Biochemist: Our nanobody covers a helix and a neighboring strand, with their adjoining loops, on the TIR-like domain of a ThsB Thoeris protein from Methanobacteriales.

The target is: MFQEDEIIYHLFISHNGEGDEEYLTFIQRLIEARNFEWEDHGIPGKNSSEDLRKQIEPAEVVIILAGLYARHHDLIQEQVNIALKLGKPMVLIRPYGMEEVPEELEKISSGVVGWNRVCIVERIQESLEEE

The starting nanobody, numbered sequentially along its chain, is: EVQLVESGGGTVQPGGSLRLSCEVSGTTLPIFRMGWDRQAPGKQRELVATIFSNGVTLYADSVKGRFAISRDKDKNTVYLEMNNLKPEDTAVYYCDVILGSETVITGRDSWGQGTQVTVSS

This is the structural model for those sequences.
């Protein structure tokens, strides 16, 4: 029988520290998406460039929370820059409760999605299928 | 191997209260998130309540103000206090957890056998 154990999606979810409500709400949206297995290699609170590179390197998809970018620009921009250097596909999540995202982020992303759990999972899966 | 044991379900009249418990064993890893889902006959499983390691809680709109989630860190146990129960709350309630390590947070489905809650008039 050919079978991987289950498809497990290796993610890096942008973070600024444990306890940010936007980050935790996004985690909850992923949990609500049943039959979607994932591992987040982000470690909230470990923010050195070396720490971030170690977190992003194993990820297959990088998730950028545009609301965090607006509130913690320099830290999230460093995460974006590392993901670009490592050639990671990036999915951009609209700020919670808003429809627009910064143009500079949109241009470098594989796609922009709102807070619908089905759309989030589909966008992650689609970004892995792109060459 | 992580094991989850739910208890505290039962049958109550509308307006009644129940307290569900879930004990997590089989791991030494920190628990990042604990939560409760429910599934009524013929419906999809839905989130009821979540508590994260930092104490942040999230609730489904349908239970907000009536249910309260809490945890006992010493016993790796999560509780769901359910007050002012309604017939619509009738479901099997499942506990689940997300573990954390030094390197990853794992979002895999892991839940117990469930405990039945029946609210009947």
């Amino acid at each position: 029988m050919f079978q991987e154990d289950e498809i497990i999606y290796h993610l890096f979810i942008s973070h600024n520290g444990e306890g940010d409500e936007e980050y935790l709400t996004f985690i909850q949206r992923l949990i609500e998406a049943r039959n979607f297995e994932w591992e987040d290699h982000g470690i909230p609170g470990k923010n050195s460039s070396e720490d971030l590179r170690k977190q992003i390197e194993p990820a297959e998809v990088v998730i950028i929370l545009a609301g965090l970018y607006a509130r913690h620009h320099d830290l999230i921009q460093e995460q974006v820059n590392i993901a670009l250097k490592l050639g990671k596909p990036m999915v951009l999540i609209r700020p919670y409760g808003m429809e627009e995202v910064p143009e500079e982020l949109e241009k470098i992303s594989s796609g922009v999605v709102g807070w619908n759990r089905v759309c989030i999972v589909e966008r992650i899966q689609e970004s892995l299928e792109e060459e | 191997e992580v094991q989850l044991v739910e208890s505290g379900g039962g049958t109550v009249q509308p307006g009644g209260s129940l307290r569900l418990s879930c004990e997590v064993s089989g791991t030494t890893l920190p628990i990042f998130r604990m939560g409760w889902d429910r599934q009524a006959p013929g419906k999809q499983r839905e989130l009821v309540a979540t508590i994260f390691s930092n104490g942040v809680t999230l609730y489904a709109d349908s239970v907000k103000g009536r249910f309260a989630i809490s945890r006992d860190k010493d016993k790796n146990t999560v509780y769901l206090e359910m007050n002012n129960l309604k017939p619509e709350d009738t479901a099997v309630y499942y506990c689940d957890v997300i573990l954390g390590s030094e390197t990853v947070i794992t979002g895999r489905d892991s839940w117990g056998q469930g405990t039945q809650v029946t609210v009947s008039s």

Structural biologist: The target helix offers greasy L24 and I31 and polar Q28, while the strand, E37 to D40, pairs backbone to backbone with the binder's CDR3. All structures and effects here come from computation, not experiment.

Biochemist: Would F32M, in CDR1, be a predicted step backward?

Structural biologist: Yes, a big one. F32 only grazes target Y23, L24 and I27, yet methionine leaves no reliable pose. Perhaps the ring supports the binder's loop.

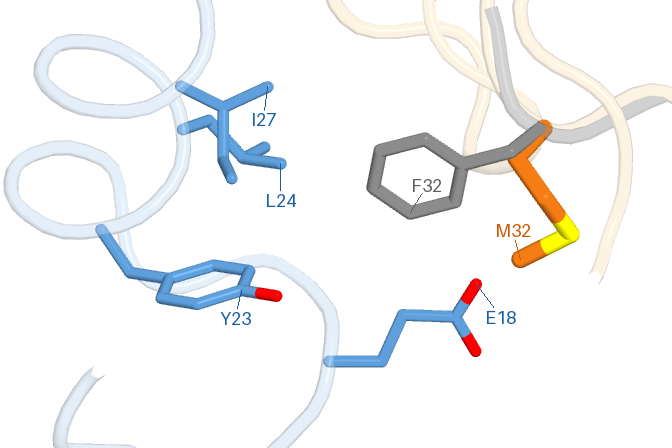
F32M near target Y23, L24 and I27, laid onto the earlier pose, with the old side chain gray, the new orange and the target blue. Dashes in these pictures mark polar contacts in a single prediction; the text goes by what most predictions agree on, which may be fewer bonds.

Biochemist: What is the expected affinity change for T103W/T106S, in CDR3?

Structural biologist: An increase, so this becomes the working design. The contacts don't explain it: tryptophan, like threonine, only brushes target D40, H41 and I43, and serine rests less firmly on E39.

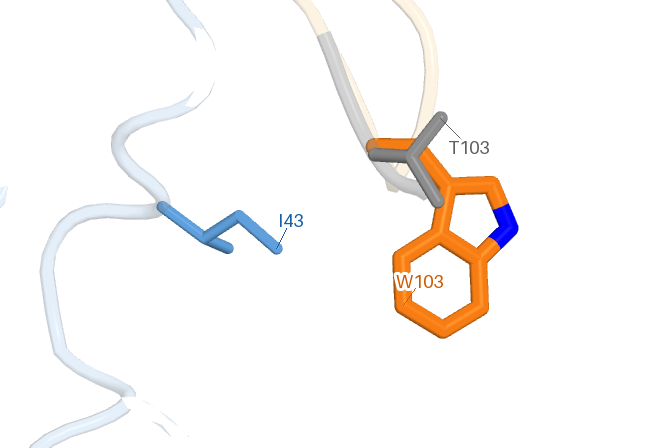
T103W beside target I43.

Biochemist: With F32P/G107L, in CDR1 and CDR3, is modelled binding tightened or loosened?

Structural biologist: Greatly loosened, with no dependable pose. Proline removes the ring at 32, and leucine adds bulk where G107 pairs with target W38's backbone. Either could be responsible.

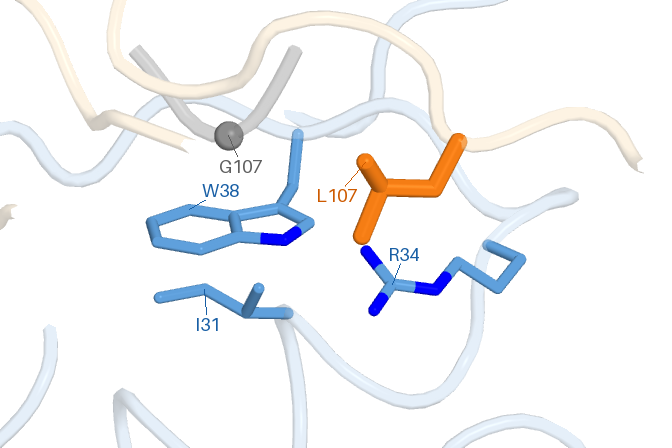
G107L, laid onto the earlier pose, near target I31, R34 and W38.

Biochemist: Would L58F, in CDR2, be a predicted gain or loss?

Structural biologist: A gain, and it is kept. Leucine lies against target Q28, whereas the broader ring spans L24, T25 and Q28. Binder F52 also reaches I27 and I31. That wider coverage of the helix probably outweighs losing binder R33's hydrogen bond to Q28.

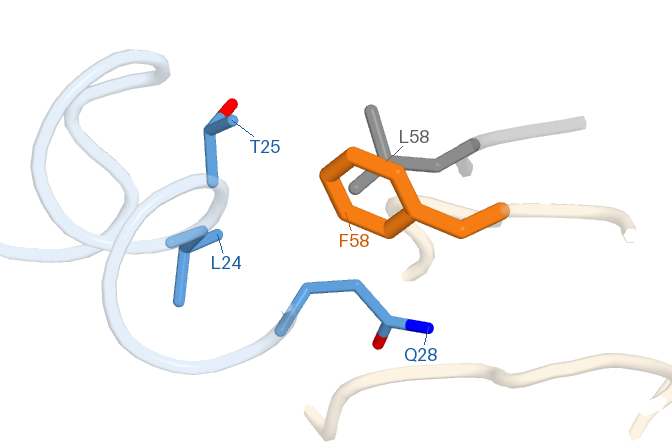
L58F with target L24, T25 and Q28.

Biochemist: Is I105D, in CDR3, computed to bind more strongly or weakly than the working design?

Structural biologist: Far more weakly, and no convincing pose remains. I105 makes a backbone hydrogen bond with target D40. Aspartate could too, but it replaces a greasy side chain with negative charge beside an acidic strand, a likely mismatch.

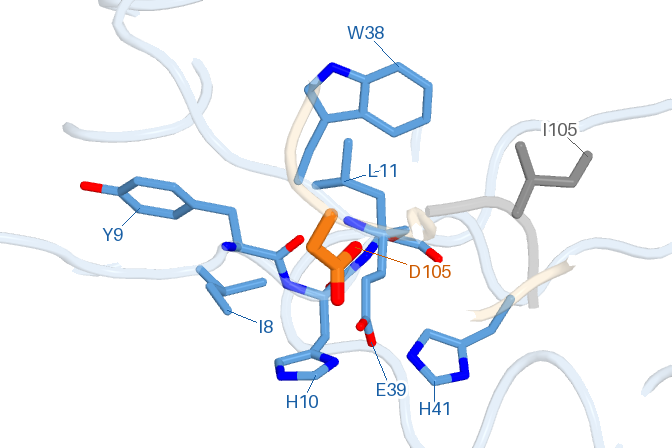
I105D, laid onto the earlier pose, near target W38, E39 and H41.

Biochemist: Would F58L/D96Q/W103Y/I105N, across CDR2 and CDR3, be a step backward in the model?

Structural biologist: Yes, a large one, leaving the pose uncertain. D96 and W103 only skim the target, so I suspect giving up the ring at 58 and making 105 polar, though the swaps can't be separated.

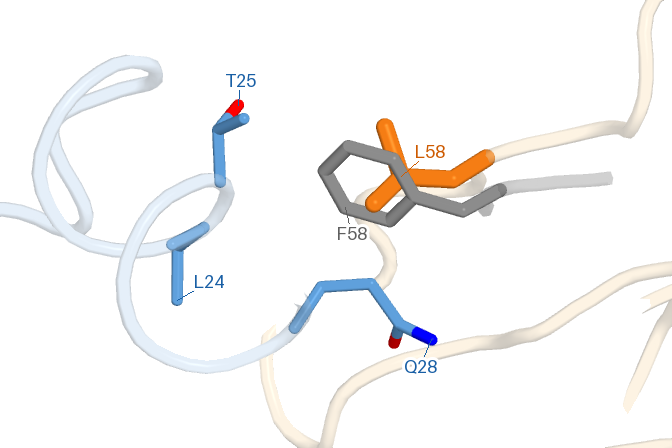
F58L against target L24, T25 and Q28.

Biochemist: What affinity change is expected from R33M/N54T/V104G/G107R, spanning all three CDRs?

Structural biologist: An increase, and all four carry forward. M33 still lies on target I31, without arginine's like charge near target R34. T54 settles against E18 and G19, while G104 gives up valine's packing on E39 and H41. R107 keeps the backbone pairing with W38, adds packing against it and hydrogen bonds to I31's backbone. Binder I105 now nestles against W38 and D40. No single swap can claim the credit.

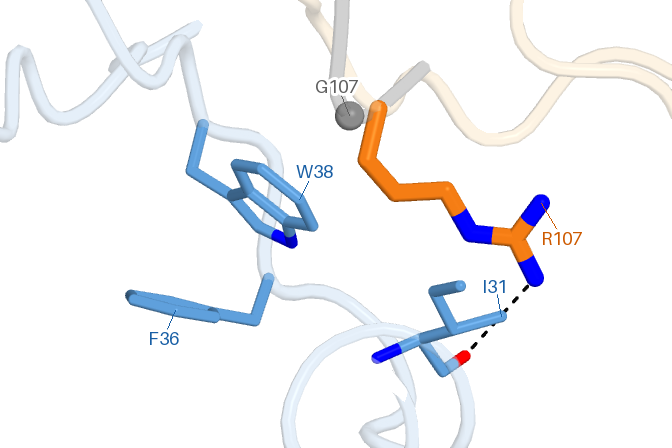
G107R among target I31, F36 and W38.

Biochemist: Does F32Y tighten or loosen predicted binding?

Structural biologist: Seemingly neither, so F32 stays. It now rests on target I27, which tyrosine only grazes. Set beside methionine's result, this suggests the aromatic ring matters more than that contact.

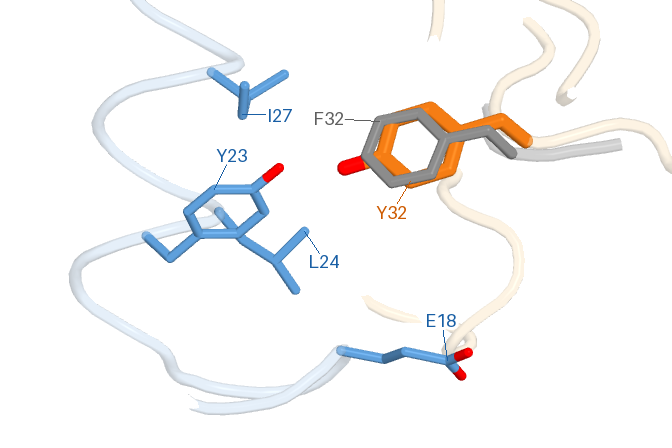
F32Y near target Y23, L24 and I27.

Biochemist: Would M33I/F52R/T54I/G104Y, again in all three CDRs, be a computed gain or loss?

Structural biologist: A heavy loss, with no trustworthy pose. F52 covers target L24, I27 and I31, a greasy patch that should suit arginine poorly. The branched or bulkier residues at 33, 54 and 104 may contribute too.

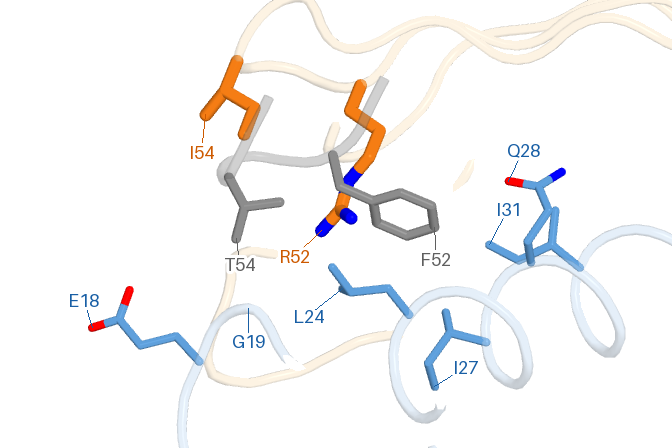
F52R and T54I near target E18, G19, L24, I27 and I31.

Biochemist: Is I98L/W103T, in CDR3, a stronger or weaker predicted binder?

Structural biologist: Weaker. Leucine keeps isoleucine's contact with target I31, but the backbone hydrogen bond that 103 now makes to H41 disappears. Binder F32 also slips off I27, and I105 off D40. Tryptophan may help position the loop.

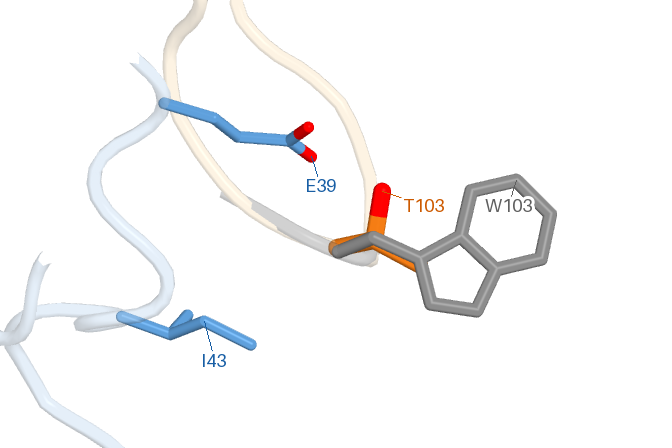
W103T near target E39 and I43.

Biochemist: Would F52W/F58W/G104S/S106L, in CDR2 and CDR3, set modelled binding back?

Structural biologist: Yes, severely, and the pose becomes unreliable. Both phenylalanines already fit against the target helix, so tryptophans may crowd it. The other swaps add bulk near target E39 to I43, so the cause stays open.

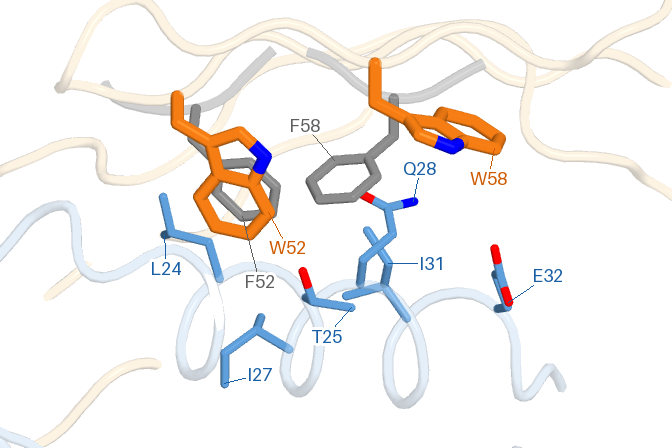
F52W and F58W along target L24, T25, I27, Q28 and I31.

Biochemist: What is the expected affinity change for I98L/G100L, in CDR3?

Structural biologist: None to speak of, so neither is kept. L98 touches target W38 as well as I31, and L100 grazes I43 where glycine has no steady contact. Binder I105 loses its packing on W38 and D40, perhaps cancelling any benefit.

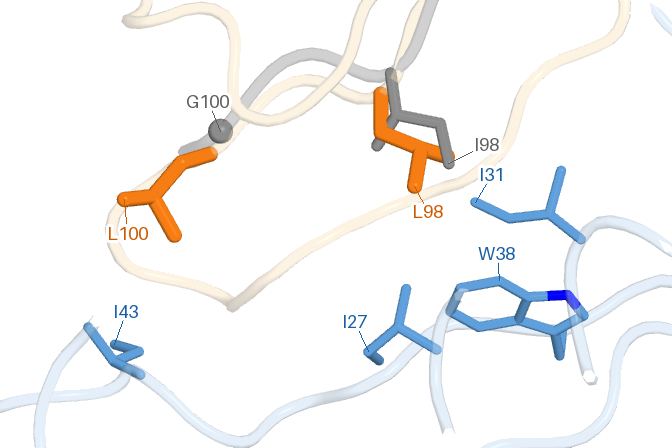
I98L and G100L with target I31, W38 and I43.

Biochemist: With V56R, in CDR2, is predicted binding tightened or loosened?

Structural biologist: Neither, apparently, and V56 stays. Arginine retains valine's contact with target L24 and adds a salt bridge to E21. Water may compete for that pair, leaving little net gain.

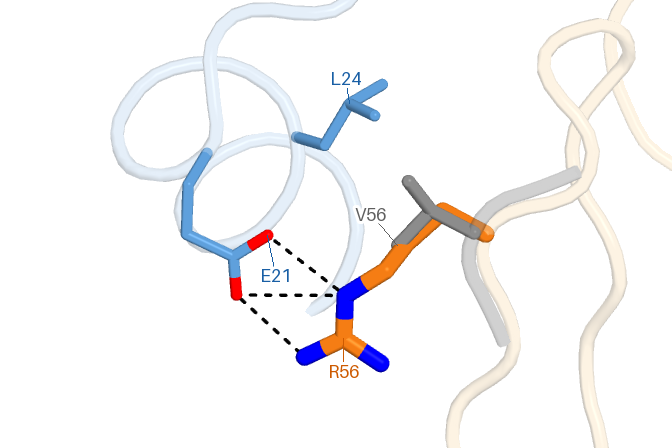
V56R with target E21 and L24.

Biochemist: Would I105L/D109N, in CDR3, be a gain or a loss in the model?

Structural biologist: A loss. Leucine preserves the backbone bond to target D40 but not the packing on W38 and D40, hinting that isoleucine's shape counts. N109 removes a like charge near E37, yet forfeits a hydrogen bond to N35's backbone. Either swap could cost.

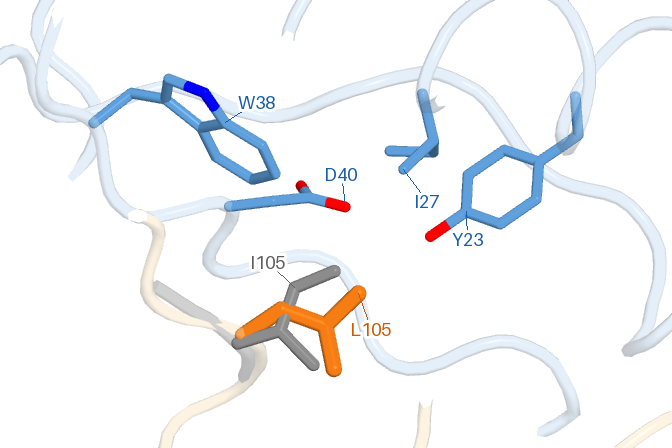
I105L near target W38 and D40.

Biochemist: Is S53Y/I98L, in CDR2 and CDR3, predicted to be stronger or weaker?

Structural biologist: Weaker. Tyrosine, like serine, merely skims the target near E18, and L98 stays on I31. Binder T54 loses E18, and I105 loses its packing on D40. That last loss accompanies every I98L candidate, though the swap never appears alone.

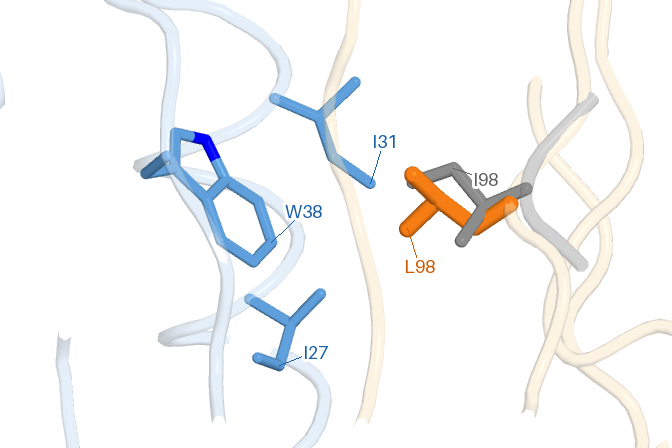
I98L with target I27, I31 and W38.

Biochemist: Would I105E/R108Q, in CDR3, be a predicted step backward?

Structural biologist: Yes, a long way, with no credible pose. Glutamate puts negative charge where I105 meets target W38 and D40. Glutamine removes the charge behind R108's salt bridge to E39. Both plausibly sit badly with an acidic strand.

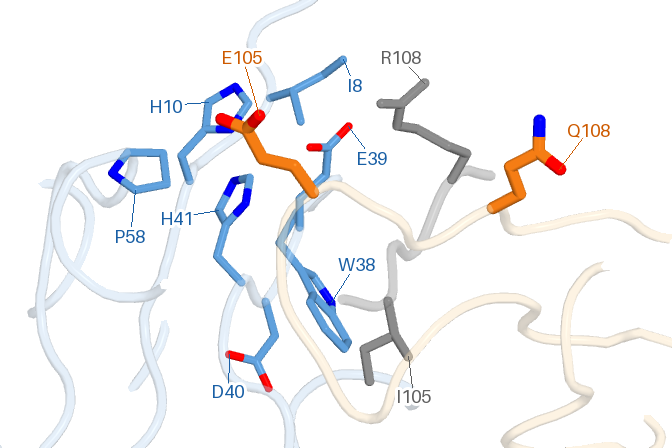
I105E and R108Q, laid onto the earlier pose, near target W38, E39 and D40.

Biochemist: Which design comes out best?

Structural biologist: The one carrying R33M/N54T/L58F/T103W/V104G/T106S/G107R, with a confidently modelled interface and far better predicted binding than the start.

Its sequence is: EVQLVESGGGTVQPGGSLRLSCEVSGTTLPIFMMGWDRQAPGKQRELVATIFSTGVTFYADSVKGRFAISRDKDKNTVYLEMNNLKPEDTAVYYCDVILGSEWGISRRDSWGQGTQVTVSS

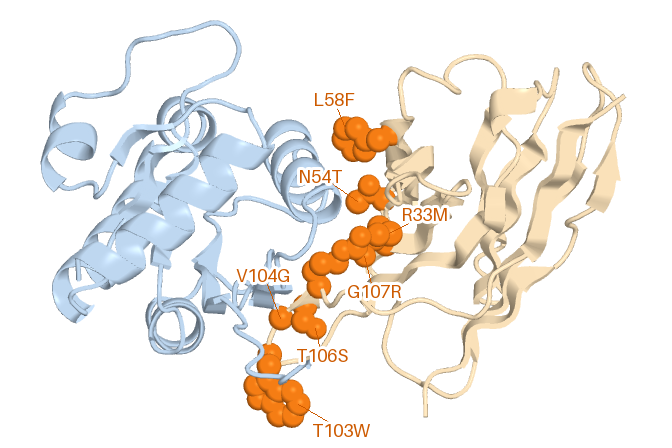
The final complex, with the target pale blue, the binder pale orange and the changed side chains as orange spheres.

Biochemist: What does this target want from a binder?

Structural biologist: The predictions favor hydrophobic cover for its helix: binder F52 and F58 across target L24 to I31, M33 and I98 on I31, and an aromatic ring at 32. Along the strand, they favor CDR3 backbone pairing, with I105 against target W38 and D40, R107 on W38, R108 bridging to E39, and W103 and D109 hydrogen bonding at either end. Only positions 32, 56, 58 and 105 are varied singly, so the rest is less certain.

The predictions argue against losing the ring at 32 or placing an acid at 105, and more tentatively against charge at 52 or larger rings at 52 and 58. An added salt bridge, as at 56, need not improve predicted binding.